Q: The target is leucine-responsive regulatory protein from Granulosicoccus: MDRFDKELLRHLQADASMSNAAIGDRIGLSASQISRRRTRLETQGVISRYRAELNPASVGLGLDAFVKVRLHSHSKASSVNFRELVSSLAAVRLACAITGDADYLLHVRLKDLQALAAFINEQLLAHPDVNEVRSDVVLELLKDDSTIQLD

The starting design is a 90-residue minibinder: SDRERRERIDLGRALLADPDLLAAFGLRVEVDEDRGTIVMRRDGKEQEFTSPDGDRDLLFEAFATFMMSAFGRDPRFRRFLRRFRRRRRS

The predicted pose of the binder on its target:
Amino acid sequence: MDRFDKELLRHLQADASMSNAAIGDRIGLSASQISRRRTRLETQGVISRYRAELNPASVGLGLDAFVKVRLHSHSKASSVNFRELVSSLAAVRLACAITGDADYLLHVRLKDLQALAAFINEQLLAHPDVNEVRSDVVLELLKDDSTIQLD
Amino acid sequence: SDRERRERIDLGRALLADPDLLAAFGLRVEVDEDRGTIVMRRDGKEQEFTSPDGDRDLLFEAFATFMMSAFGRDPRFRRFLRRFRRRRRS
Repeated sequence: MDRFDKELLRHLQADASMSNAAIGDRIGLSASQISRRRTRLETQGVISRYRAELNPASVGLGLDAFVKVRLHSHSKASSVNFRELVSSLAAVRLACAITGDADYLLHVRLKDLQALAAFINEQLLAHPDVNEVRSDVVLELLKDDSTIQLD
Repeated sequence: SDRERRERIDLGRALLADPDLLAAFGLRVEVDEDRGTIVMRRDGKEQEFTSPDGDRDLLFEAFATFMMSAFGRDPRFRRFLRRFRRRRRS
């Protein structure tokens, strides 16, 4: 990936509605060179997908929470069972195994506190492998930037 | 609504003030108001909720909401809730 690819990606992440000609004018490449580079980056999987960014509050998702989960055991079966549960839960935007005193960190987007309580009680605490759940409700999103820095 | 949220906050306080009801559910609850933390233990499992700015209203609201989710259909809880609502309206 050369300098021009990085500049192209920087512009696309800032505003994907820019035309190839407009990006080309900024970088010093023709629209056709931008088009070819864009196609190659898509084919290589550097550009994974295009999607609209939605405001969660505008679509009724008024609550974000970070939920730490600890399982009773670290057996392979427990890990597989929990990963299957998480993959089935639409409310879970992000799930990762983490270092420290918890096994998993979840970022959930839900309507309200009532939905969070139901999620915790019915999906997490009801699960036989789950031992401990710690939840932090997001009071304010200070920064929500999904761009990747390319230097 | 603000009125419904206020009722849940007041319910959370009333539930914490009734240790016999909590014990009947096999629930042990520890509250640290300075840290803004509630820990709930039942059936060998633990749940913790923290309000990092010490917002006690959110803490009590969350506790009441979790109790409604877990025990809202239990006749003893419903009897408590009826009594609680009657007391607030008188």

Where do they meet?

A: The binder's third strand pairs with the target strand running from N131 to V137, and its third helix lies against target L113, Q114, A117, I120 and N121. Residues numbered above 90 always belong to the target. All structures and binding outcomes here are computed predictions, not measurements. Each trial mutates the template, meaning the best design so far.

Q: Trial 1 makes D53V and A70H. True or false: predicted binding no longer matches the template's.

A: True; it is far weaker. In the template, loop residue D53 only grazes target L139, and helix residue A70 grazes N121. The variant has no reliable bound model, and such light contacts do not explain the loss.

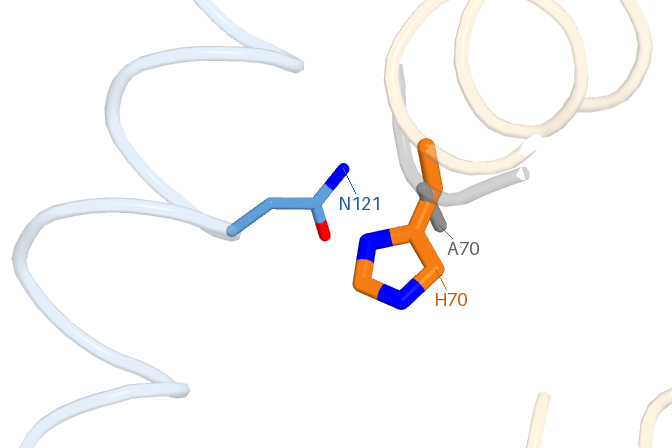
Binder mutation A70H beside target N121, with the old side chain gray, the new one orange and the target blue. Throughout, dashed lines are the polar contacts of just the one model drawn; the discussion ignores those that don't recur across predictions.

Q: How do F49T and D53Q affect affinity in trial 2?

A: Predicted affinity drops sharply. Binder F49, on the pairing strand, rests against target V137, and the variant cannot be placed with confidence. Threonine may be too small to cover that hydrophobic spot, though D53Q could also contribute.

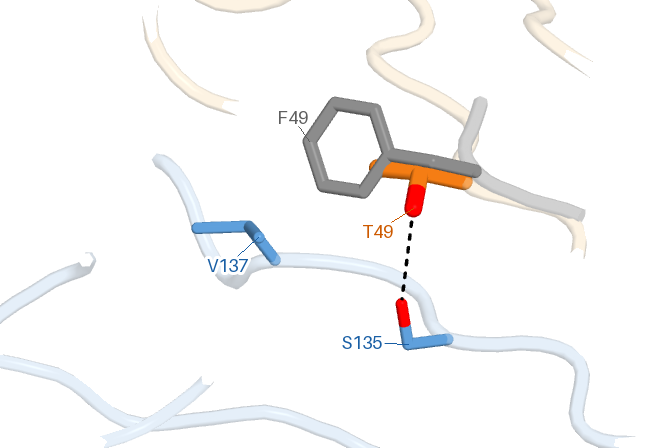
Binder mutation F49T with target S135 and V137.

Q: Trial 3 is S69A. Which binds more tightly, variant or template?

A: The template, by a wide predicted margin. Helix residue S69 touches target A117 and hydrogen-bonds to N121. With alanine, no convincing complex emerges, perhaps because it removes the hydroxyl and offers no extra packing in return.

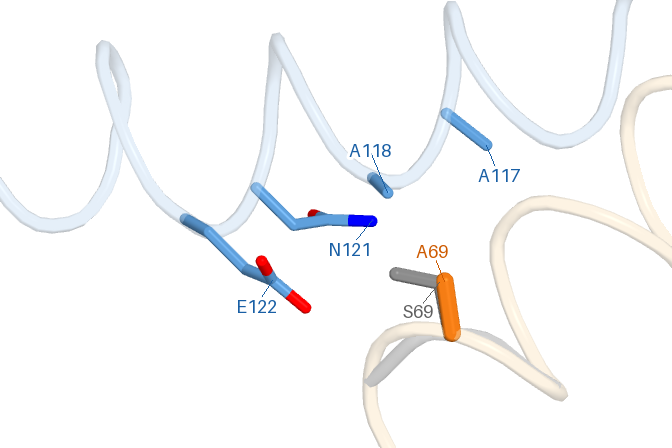
Binder mutation S69A with target A117, A118, N121 and E122.

Q: In trial 4, is it true that E46T with S69V binds about as well as the template?

A: No, it is predicted to bind better, and it becomes the template. On the strand, T46 keeps the backbone hydrogen bonds to target N131 and V133 while removing a negative charge beside E132, although binder E48 now sits near that glutamate. V69 trades the N121 hydrogen bond for packing against both A117 and A118. Less repulsion and more hydrophobic contact are both plausible causes.

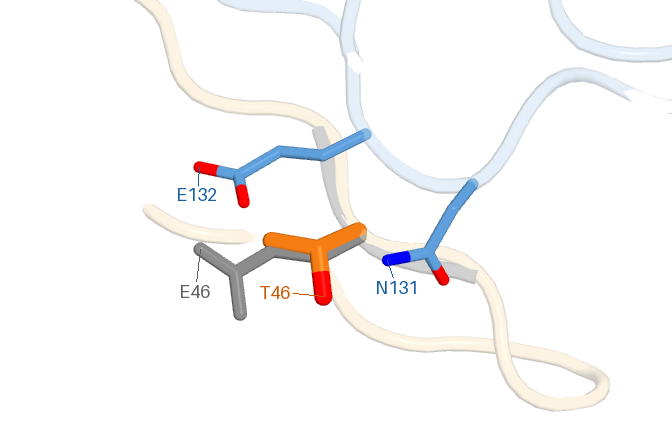
Binder mutation E46T with target N131 and E132.

Q: Is F25L, in trial 5, an upgrade?

A: It is a sideways move in predicted binding, so the template stays. Position 25 is on the binder's second helix, where neither side chain makes lasting contact with the target.

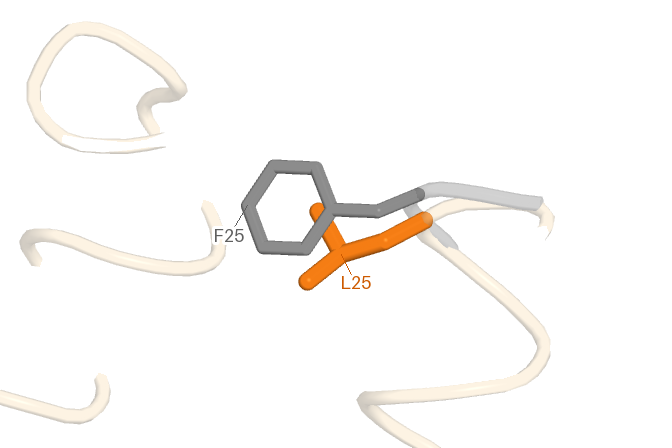
Binder mutation F25L, with no target residue close enough to draw.

Q: Do F49R and P52L enhance binding in trial 6?

A: No, they greatly reduce predicted binding. The template sets F49 against target V137 and loop residue P52 against L139; the variant has no dependable placement. A charge at the hydrophobic V137 contact may be costly, but its effect cannot be separated from losing the proline.

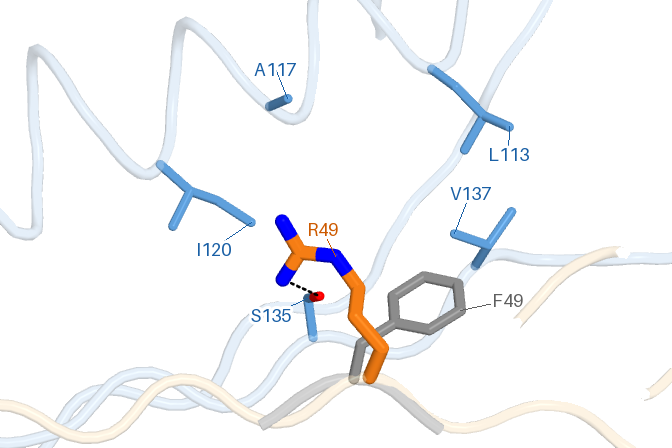
Binder mutation F49R with target L113, A117, I120, S135 and V137.

Q: Trial 7 makes E48D and F66L. True or false: binding no longer matches the template's.

A: True; it is predicted to be much worse, with no trustworthy bound structure. Strand residue E48 pairs with the backbone of target V133 and S135 and lies against R134, while helix residue F66 covers A117 and I120. Aspartate keeps the negative charge with less reach, and leucine offers less surface, so either could weaken packing.

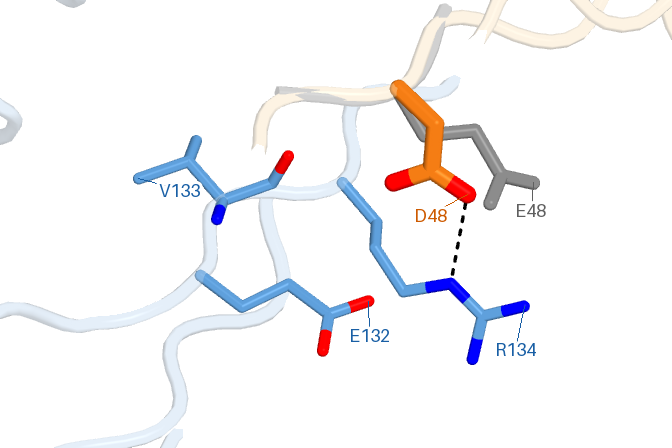
Binder mutation E48D with target E132, V133 and R134.

Q: What do E48I and T65S do to affinity in trial 8?

A: Predicted affinity increases, and both join the template. I48 preserves the backbone pairing and lies across target E132 and R134, probably benefiting from their side-chain carbons without repelling E132. On the helix, S65 keeps the Q114 contact but loses L113 in this model. Elsewhere, binder F49 reaches L113, T50 hydrogen-bonds to R134, and V69 meets N121. Neither mutation can be credited alone.

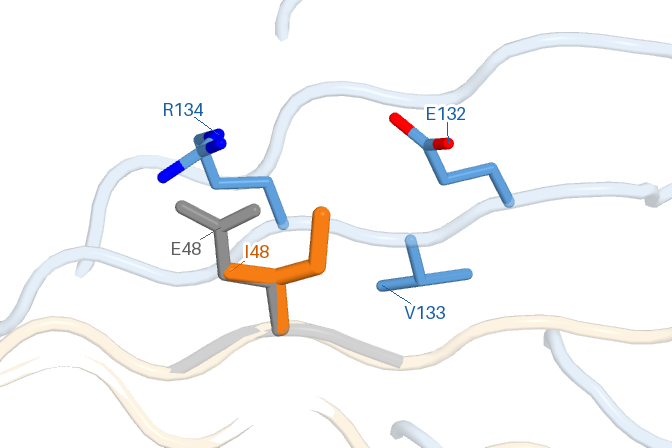
Binder mutation E48I with target E132, V133 and R134.

Q: Trial 9 is P52R. Does the variant or the template bind more tightly?

A: The variant is predicted to, and it becomes the template. Arginine leans on target L139 as proline does, while binder F49 loses its L113 contact. These contacts do not explain the gain.

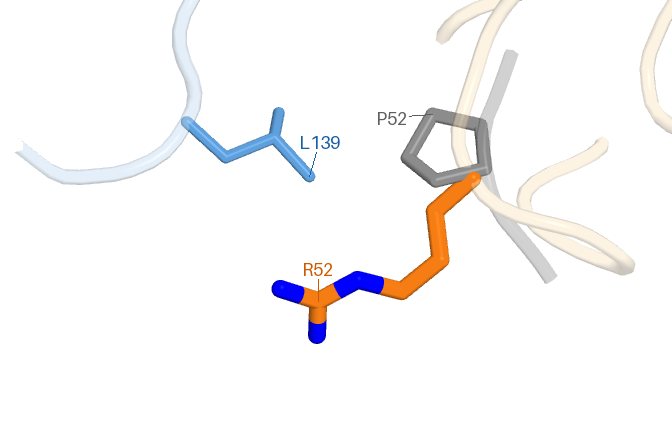
Binder mutation P52R with target L139.

Q: For trial 10, true or false: D55E and the template bind about equally.

A: True, as modelled, so D55 stays. The longer glutamate reaches from the loop to target L139, whereas aspartate has no persistent contact. Binder F49 also picks up S135, and L58 picks up L113, without evident benefit.

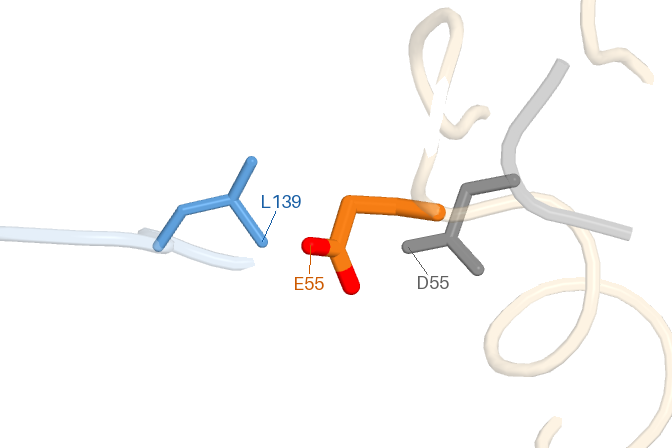
Binder mutation D55E with target L139.

Q: Is A62W an upgrade in trial 11?

A: No, predicted binding is about level, and the template is unchanged. On the helix, alanine touches target L113; tryptophan extends to L116, A117 and I120 too, and binder F66 gains L125. The cost of accommodating the large ring may offset the added hydrophobic contact.

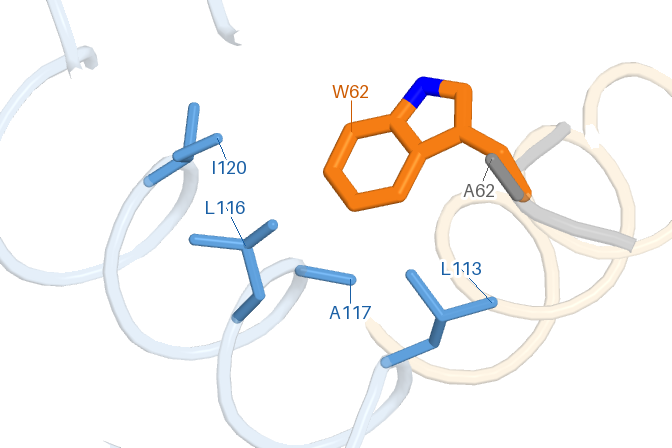
Binder mutation A62W with target L113, L116, A117 and I120.

Q: Does trial 12, I48N with V69R, enhance binding?

A: No, predicted binding falls steeply, and the bound arrangement is uncertain. In the template, I48 lies over target E132 and R134, and V69 fits against A117, A118 and N121. Asparagine is polar and less suited to a strand, while arginine may crowd the target helix. Either could be responsible.

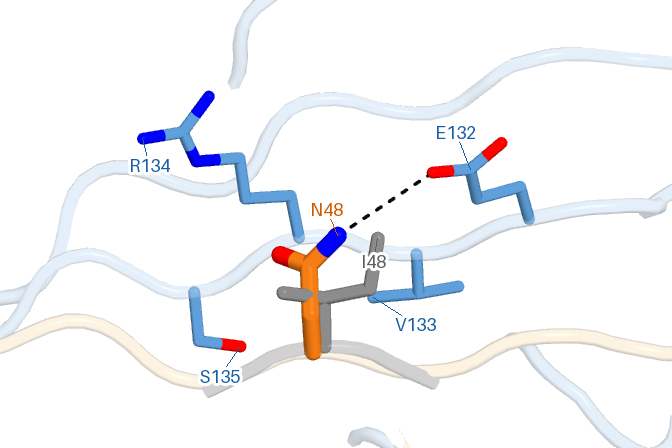
Binder mutation I48N with target E132, V133, R134 and S135.

Q: Trial 13 makes I48W and T50Y. True or false: binding no longer matches the template's.

A: True; it is predicted to be far weaker. W48 retains isoleucine's contacts and adds a hydrogen bond to target E132. However, T50's backbone hydrogen bond to S135 disappears, and Y50 only brushes R134, S135 and D136. Binder F49 loses V137, which L58 now touches, and V69 loses N121. The two bulky rings may pry this end of the strand away.

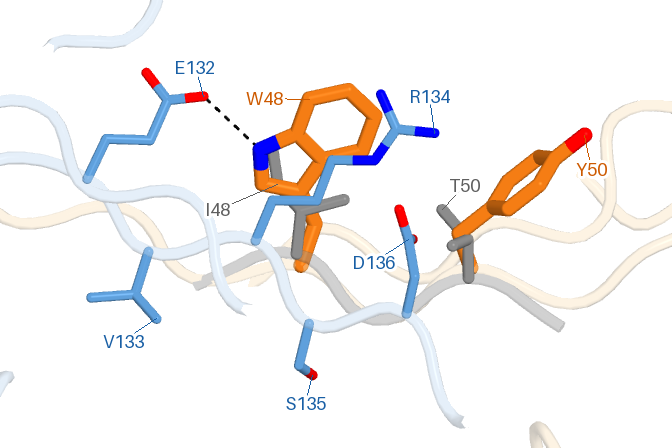
Binder mutations I48W and T50Y with target E132 through D136.

Q: How does affinity respond to K45R and A62V in trial 14?

A: Predicted affinity decreases greatly. Strand residue K45 hydrogen-bonds to the backbone of target L125, H127 and V130. Arginine keeps the first two and rests against L125, but loses V130. V62 touches L113 just as alanine does. Lysine's compact charged tip may fit those backbone carbonyls better, though branched valine could also disturb the binder helix.

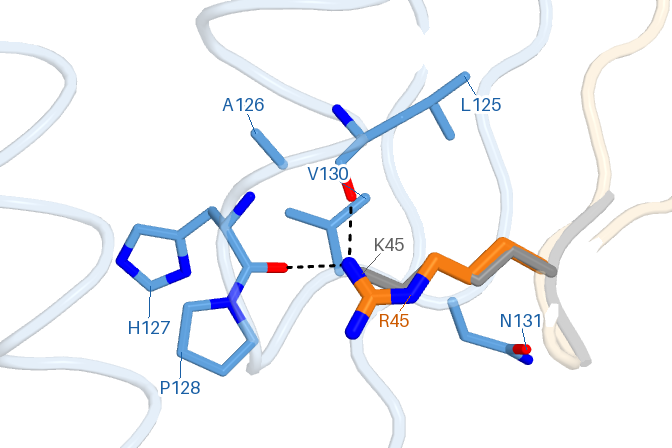
Binder mutation K45R with target L125, H127, V130 and their neighbours.

Q: Trial 15 is F49S. Which binds more tightly, variant or template?

A: The template is predicted to, by far. Phenylalanine's contact with target V137 is gone, and serine merely skims S135. This mutation comes alone, so it suggests that position 49 needs hydrophobic bulk, consistent with the threonine and arginine variants.

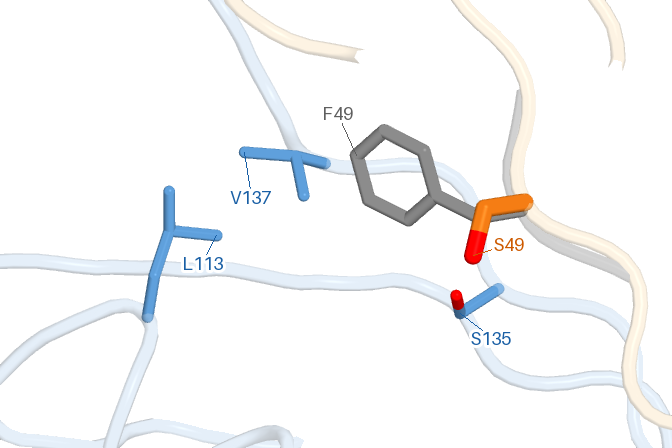
Binder mutation F49S with target L113, S135 and V137.

Q: Which design is best overall?

A: The template from trial 9, carrying E46T, E48I, P52R, T65S and S69V, is predicted to bind far better than the start, and its interface is modelled with confidence. Its sequence is: SDRERRERIDLGRALLADPDLLAAFGLRVEVDEDRGTIVMRRDGKTQIFTSRDGDRDLLFEAFASFMMVAFGRDPRFRRFLRRFRRRRRS

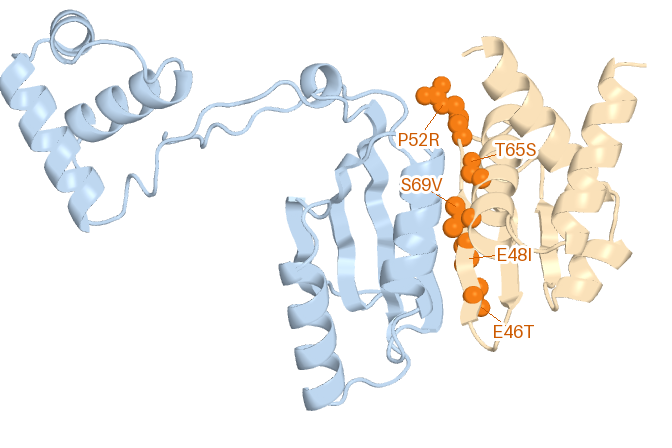
The final complex, with the target pale blue, the binder pale orange and the side chains that differ from the start as orange spheres.

Q: What does this target want from a binder?

A: The predictions favor a strand whose backbone pairs with target N131, V133 and S135 through binder positions 46, 48 and 50. Uncharged, beta-branched residues suit it: threonine, isoleucine and threonine, respectively. They also favor lysine at 45 for the target backbone around L125 to V130 and, most clearly, phenylalanine at 49 against V137. Arginine is preferred to proline at 52, beside L139, for unclear reasons.

On the binder helix, the favored design places small A62 and S65 by target L113, F66 over A117 and I120, and compact V69 against A117, A118 and N121. Extra contact from position 55 or 62 brings no predicted gain.

The predictions argue directly against serine at 49 and alanine at 69. Less certainly, because the mutations come in pairs, they discourage acidic side chains near target E132, large rings at both 48 and 50, arginine at 45, 49 or 69, shrinking F66, and replacing D53.